Scientist: The target is a nucleoside phosphorylase domain-containing protein from Actinomycetota: MTRSDVFAPHPPAGSTGPVAVVVTALGVESRAVAEHFAPGRRPLHEADGTVYEIGTFDGDHGPWTVPLVEAGQGNTSAGIEVDRAVRVFGPDVVLFVGIAGGVKDVALGDVVAADSVYDYERGKDTEDGFVPRIKTKSSSHRLLQYARATARREQWQARVRPAPPEGTPPRSRVAPIAAGGKVVGHDRSRTAELLRAHCGDAVAVEMEGYGFLHGAYLNPRADALVVRGVSDLLDDKGEENDRAEQPRAARHAAAFAFELLDVLRSAGRRQ

The starting design is a 74-residue minibinder: GDEERRRDQEALARLYRERMAASVHLMRLVGAGPRSSREELEAALERFDRLEDQFDRLKERIRRADEEAERRRQ

Here is the predicted structure of the unmutated complex.
Amino acid sequence: MTRSDVFAPHPPAGSTGPVAVVVTALGVESRAVAEHFAPGRRPLHEADGTVYEIGTFDGDHGPWTVPLVEAGQGNTSAGIEVDRAVRVFGPDVVLFVGIAGGVKDVALGDVVAADSVYDYERGKDTEDGFVPRIKTKSSSHRLLQYARATARREQWQARVRPAPPEGTPPRSRVAPIAAGGKVVGHDRSRTAELLRAHCGDAVAVEMEGYGFLHGAYLNPRADALVVRGVSDLLDDKGEENDRAEQPRAARHAAAFAFELLDVLRSAGRRQ
Amino acid sequence: GDEERRRDQEALARLYRERMAASVHLMRLVGAGPRSSREELEAALERFDRLEDQFDRLKERIRRADEEAERRRQ
Repeated sequence: MTRSDVFAPHPPAGSTGPVAVVVTALGVESRAVAEHFAPGRRPLHEADGTVYEIGTFDGDHGPWTVPLVEAGQGNTSAGIEVDRAVRVFGPDVVLFVGIAGGVKDVALGDVVAADSVYDYERGKDTEDGFVPRIKTKSSSHRLLQYARATARREQWQARVRPAPPEGTPPRSRVAPIAAGGKVVGHDRSRTAELLRAHCGDAVAVEMEGYGFLHGAYLNPRADALVVRGVSDLLDDKGEENDRAEQPRAARHAAAFAFELLDVLRSAGRRQ
Repeated sequence: GDEERRRDQEALARLYRERMAASVHLMRLVGAGPRSSREELEAALERFDRLEDQFDRLKERIRRADEEAERRRQ
């Protein structure tokens, strides 16, 4: 806490437009997000040891101030850093931008905006044995409406740099995803039944979305959305790692996220 | 030292990716519904559980090593 906290509850000095906090887990994701920042200085702000890079996105319908934080991997890190960022910046919007592994109904390079995120965290001991628990968090209803519009309009692909190869362009959709938290280990058969009964419609897997949404849920003033680019996360033999697919998927997720912010600006021009 | 820490961080990154791959495989079997056998699903759960345990153990080893190094500097 500082006596001259320029971020409470307002954006940094000299900024214009609304505030969108972007949270990432990996450096490749952070780099993809930062590619959308306007040229110029990107001040760093530190609070409680967390460093935020503050950029500006100059959309067609107006600017956004974008504090970027790389939260690190996992649901716990994502949740903690979201809660901190919301307190520091008072944002209108909080986005998680990252990559995910495709499960079904998606291709490499596609983007998923998560309508819900399943967490299959460790269960609870009972007198009859261990009972698995599956928990669900949803992205903001408001942001999901804009995500559906952004997907339908298919304009986000134009923000991808370098331009996607000619041929079938990457697609986007609003769909459920799974966050790869702990899985209950005592009764494999019962756990299998519960996963099949409750999580069968997930189109992708990642590691941070549930924690991110949970952290955002604790502060209802900010709308939250998880945006994921589909990458080939499988390393079949550890021989060949497709390094191009992770940066590409991250760039696609970022392009979708920033198109969504621009769409928000176009519709939110009430005065 | 620095080399040992770098090797541990590389191993942790590899285990993270293996956990993610195992999670994708598990969820593909879940999403297949009756097309996947219960035996396949149970095997995928077991593999994911083992990788989770390996990841947690390495992460804890790194945490303890970092605490020891910090204590030496003080």

How does it sit?

Colleague: Two helices meet the target. On the first, Tyr16 hydrogen-bonds to target Glu208, Met20 lies against target Met207 and Leu233, and Met27 nestles among target Val103, Tyr120, Ala178, Cys199 and Val205. The second covers the target's stretch from Gly181 to Ala192. These structures are computed rather than measured, as is every verdict on whether binding rises, falls or holds.

Scientist: For the first round, I'm thinking about R19T, P34R and L41V. Worth it?

Colleague: Probably, yes. A large gain in binding is predicted, making this the best design so far. On the first helix, Thr19 settles against target Met207, which Arg19 only grazed. Arg34, in the loop, brushes target Arg196. On the second helix, Val41 keeps leucine's contact with target Ala192 and adds Arg196. Shorter side chains may let the helices seat better, but no single mutation can take the credit.

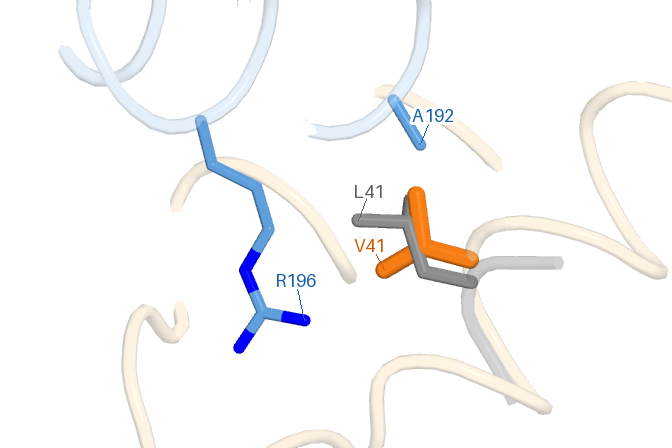
L41V beside target Ala192 and Arg196, with the old side chain gray, the new one orange and target residues blue. Here and below, any dashes link polar atoms that lie close in one sampled model; only those that persist from model to model count as bonds in the text.

Scientist: Does a variant with T19R, R38E and D56Q bind more tightly than that?

Colleague: No, much less tightly by prediction, so we drop it. Arg19 still touches target Met207. On the second helix, residue 38 swaps a salt bridge with target Glu193 for one with Arg196, while Val41 loses Arg196 and residue 56 loses its faint touch on target Lys182. A new salt bridge may come at the expense of existing packing, though the culprit is unclear.

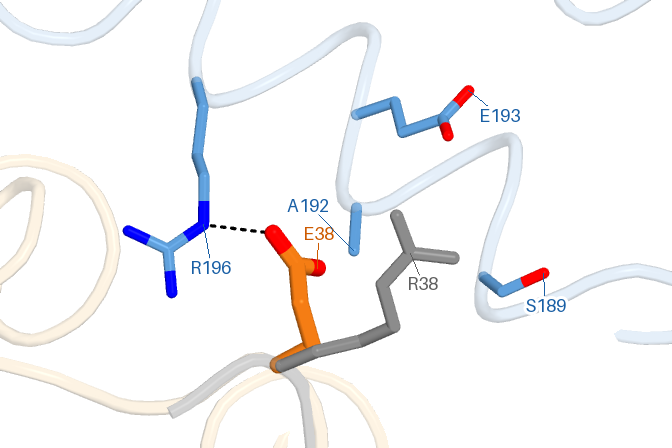
R38E near target Ser189, Ala192, Glu193 and Arg196.

Scientist: What's your verdict on M27E: a help, a hindrance or neither?

Colleague: A large predicted hindrance, and it is discarded. Met27 fills the mostly nonpolar pocket around target Val103, Tyr120 and Val205. With glutamate, the binder cannot be placed reliably. The likely cost is stripping water from a charge in a pocket suited to a flexible, greasy side chain.

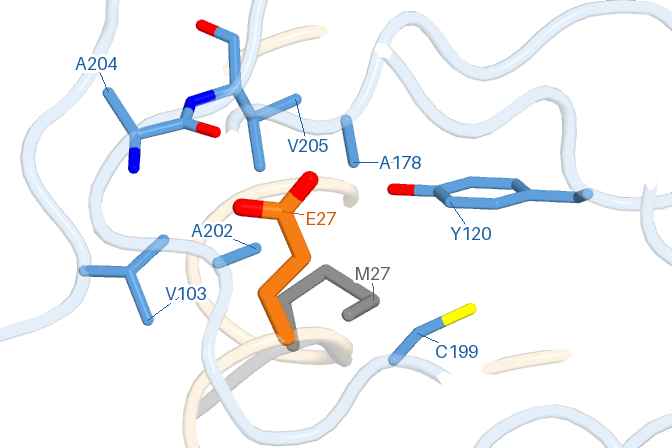
M27E laid onto the earlier design's pose, with target Val103, Tyr120, Ala178, Cys199 and Val205.

Scientist: Say whether D49M hurts or helps.

Colleague: It helps, according to the prediction, and joins the best design so far. On the second helix, Asp49 touched target Val183 and formed a salt bridge with target Arg188. Methionine gives up the bridge but packs against both, and binder Leu45 picks up target Ala192. Presumably, covering the valine and arginine's hydrocarbon stem is worth more than an exposed charge pair.

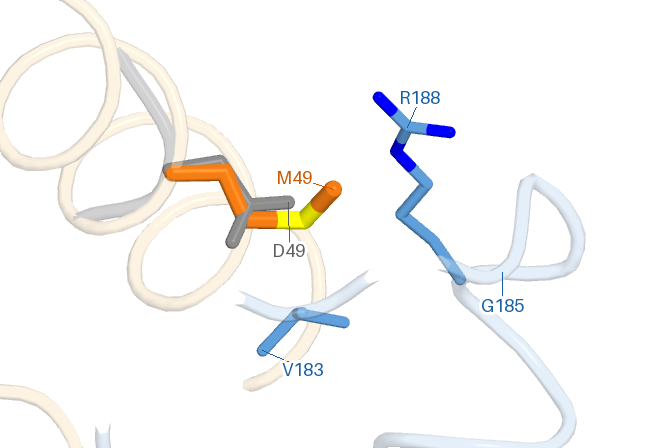
D49M with target Val183, Gly185 and Arg188.

Scientist: Do F48D, E52S, D56E and K59N together improve or worsen binding?

Colleague: Neither; the prediction looks neutral, so they aren't kept. All lie on the second helix. Phe48 rested on target Tyr120 and Gly181, whereas Asp48 holds Tyr120 and hydrogen-bonds to it. Ser52 keeps target Gly181 but loses Lys182, and Glu56 makes only glancing contacts. Asn59 retains a hydrogen bond to the backbone of target Gln73 but loses one to Ser77. Gains and losses may cancel.

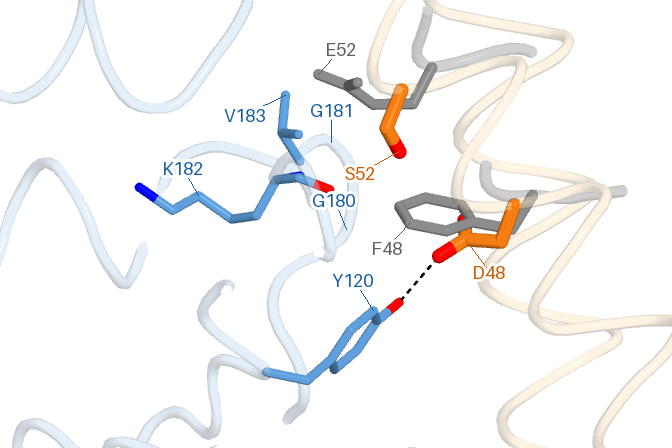
F48D and E52S with target Tyr120, Gly180, Gly181, Lys182 and Val183.

Scientist: Would M20Y be worth making?

Colleague: Probably not; binding is predicted to fall sharply, so Met20 stays. It packs against target Glu206, Met207 and Leu233. Tyrosine keeps Met207, reaches target Ala100 and hydrogen-bonds to the backbone of Gly101, but binder Tyr16 and Thr19 both lose packing. I infer that the rigid ring disturbs the first helix's fit.

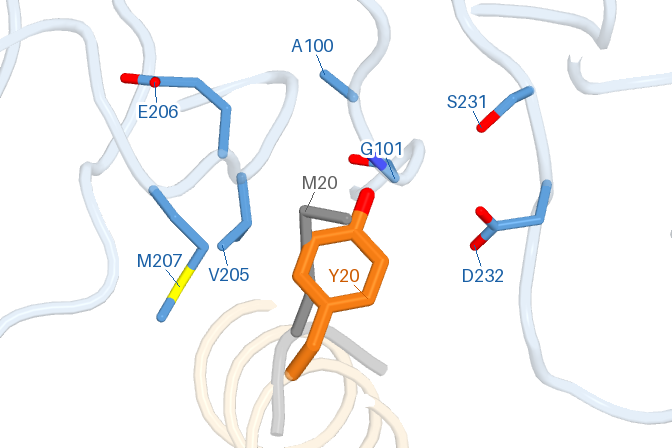
M20Y among target Ala100, Gly101, Val205, Glu206 and Met207.

Scientist: Does the F48K variant bind more tightly than the best design so far?

Colleague: No, it is modelled as far weaker and is set aside. Lysine hydrogen-bonds to the backbone of target Gly181 but leaves target Tyr120, as do binder Ser23 and Met27. Aspartate here kept Tyr120 in the neutral combination, so holding that residue may matter more than having a ring. A positive charge near target Lys182 could also be unwelcome.

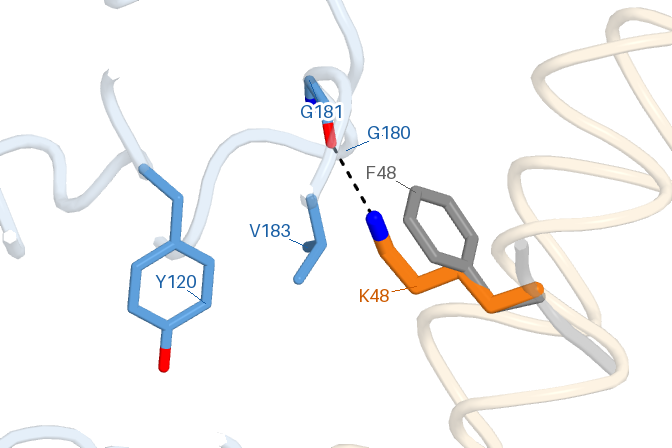
F48K with target Tyr120, Gly180, Gly181 and Val183.

Scientist: Is D53V a help, a hindrance or neither?

Colleague: Neither, really, as predicted, and Asp53 remains. Its salt bridge from the second helix to target Lys182 disappears, and valine finds no lasting partner. Water probably competes well enough for those charges that the pairing adds little.

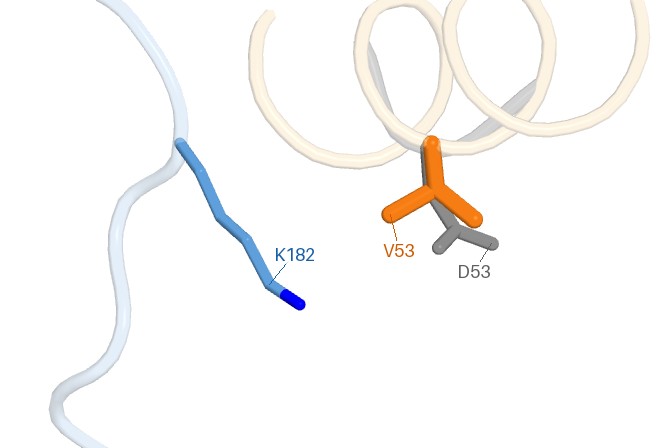
D53V near target Lys182.

Scientist: Does E18V hurt or help?

Colleague: Neither is expected, so we keep Glu18. It has no consistent target contact from the first helix, and valine merely skims target Leu234. That seems too little nonpolar burial to matter.

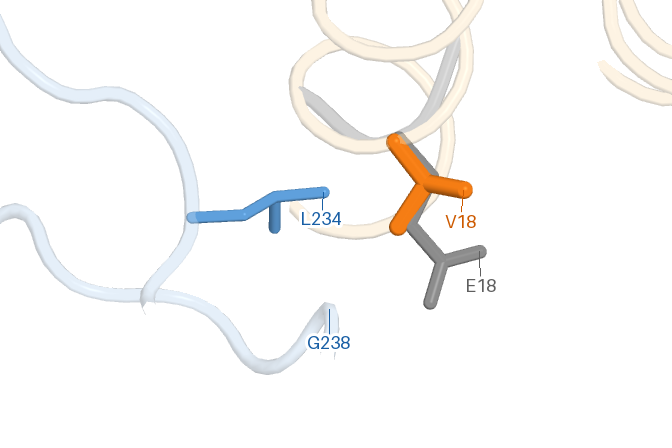
E18V near target Leu234 and Gly238.

Scientist: Can you tell me whether R17W, L26I and R28G improve or worsen binding?

Colleague: They worsen predicted binding greatly, and none is kept. On the first helix, Arg17 formed a salt bridge with target Glu240, Leu26 packed against target Tyr120 and Leu195, and Arg28 hydrogen-bonded to the backbone of target Gly102. The variant has no dependable placement. Tryptophan adds bulk, isoleucine branches near the backbone and glycine can loosen a helix, so any could contribute.

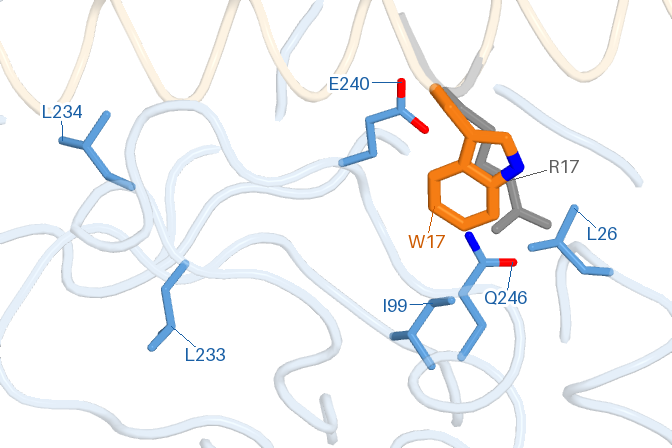
R17W with target Leu233, Leu234, Glu240 and Gln246.

Scientist: I'm thinking about R17Q, E52Y, K59N and E70R. Worth it?

Colleague: Probably, yes. A gain is predicted, and all four enter the best design so far. Gln17 trades the salt bridge with target Glu240 for a hydrogen bond to target Gln246. Tyr52 keeps glutamate's contacts with target Gly181 and Lys182 and also reaches Met207. Asn59 again holds the backbone of target Gln73, and Arg70, late in the second helix, brushes target Asp48 and Gly49. Tyrosine's broader surface is a plausible contributor, but this round doesn't isolate it.

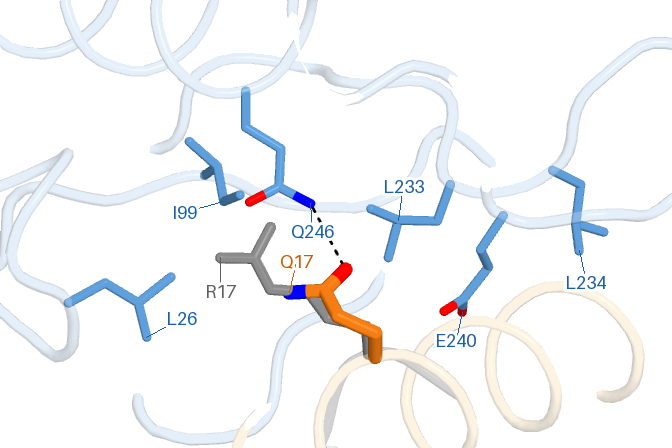
R17Q with target Leu233, Leu234, Glu240 and Gln246.

Scientist: With Y16F, V41R, M49D and R70E, does it bind more tightly still?

Colleague: No, far less tightly in the prediction, so they are dropped. No trustworthy binding arrangement emerges. Phe16 lacks the hydroxyl that bonded to target Glu208, Arg41 brings a positive charge where valine met target Arg196, Asp49 undoes an earlier predicted gain, and Glu70 reverses a charge near target Asp48. The blame can't be divided among them.

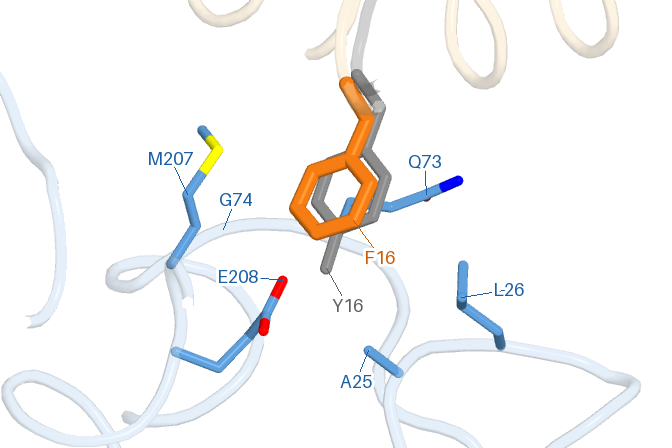
Y16F laid onto the earlier design's pose, with target Leu26, Gln73, Met207 and Glu208.

Scientist: Your verdict on V41I?

Colleague: Neither help nor hindrance is predicted, so Val41 stays. Isoleucine keeps target Ala192 but loses Arg196, while binder Arg38 gains a hydrogen bond to target Ser189. The site appears to accept either branched, nonpolar side chain.

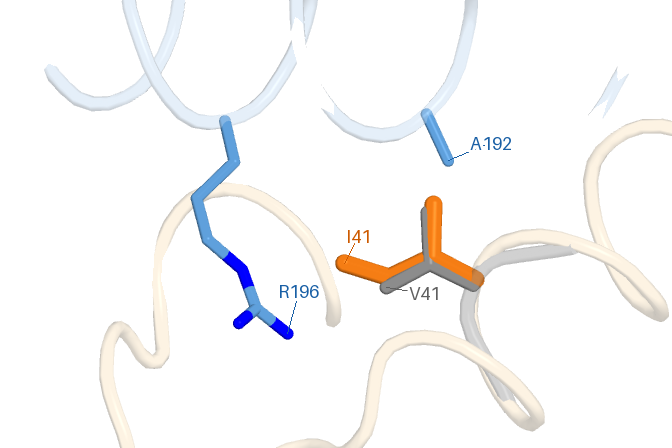
V41I beside target Ala192 and Arg196.

Scientist: Say whether F55L hurts or helps.

Colleague: It hurts predicted binding badly, and Phe55 is retained. From the second helix, its ring lies against target Gln73, Gly74 and Met207. Leucine only grazes Gln73 and Met207, and binder Asn59 loses its hydrogen bond. The flat ring apparently supplies reach that leucine cannot.

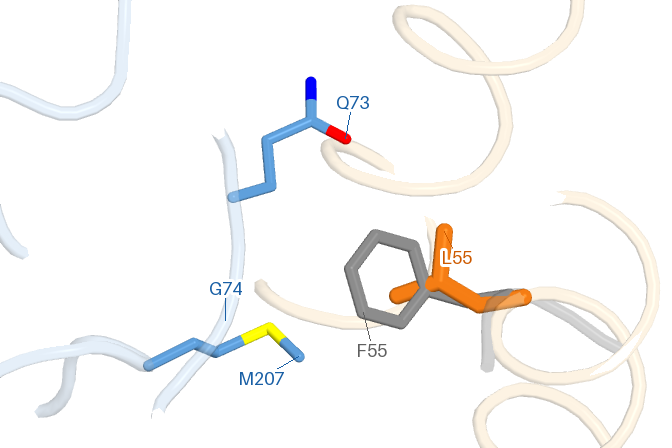
F55L with target Gln73, Gly74 and Met207.

Scientist: Which design comes out best overall?

Colleague: The one carrying R17Q, R19T, P34R, L41V, D49M, E52Y, K59N and E70R. It is predicted to bind far better than the start, with a confidently modelled interface.

Its sequence is: GDEERRRDQEALARLYQETMAASVHLMRLVGAGRRSSREEVEAALERFMRLYDQFDRLNERIRRADEEARRRRQ

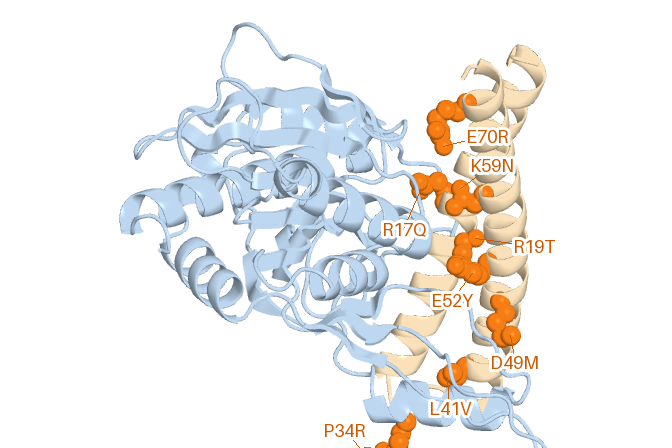
The whole final complex, with the target pale blue, the binder pale orange and side chains that differ from the start as orange spheres.

Scientist: So what does this target want from a binder?

Colleague: The predictions favor well-fitted nonpolar contact. The clearest cases are flexible methionines at binder positions 20, 27 and 49, and an aromatic ring at 55. Position 48 appears to need contact with target Tyr120, and 41 accepts valine or isoleucine. Tyr16, Thr19 and Tyr52 gather around target Met207, while Leu26 and Arg28 add packing and a backbone hydrogen bond, though their separate contributions are untested. Positions 18 and 53 look tolerant.

The predictions argue against glutamate at 27, tyrosine at 20, lysine at 48 and leucine at 55, and against counting on a new hydrogen bond or salt bridge to repay lost packing.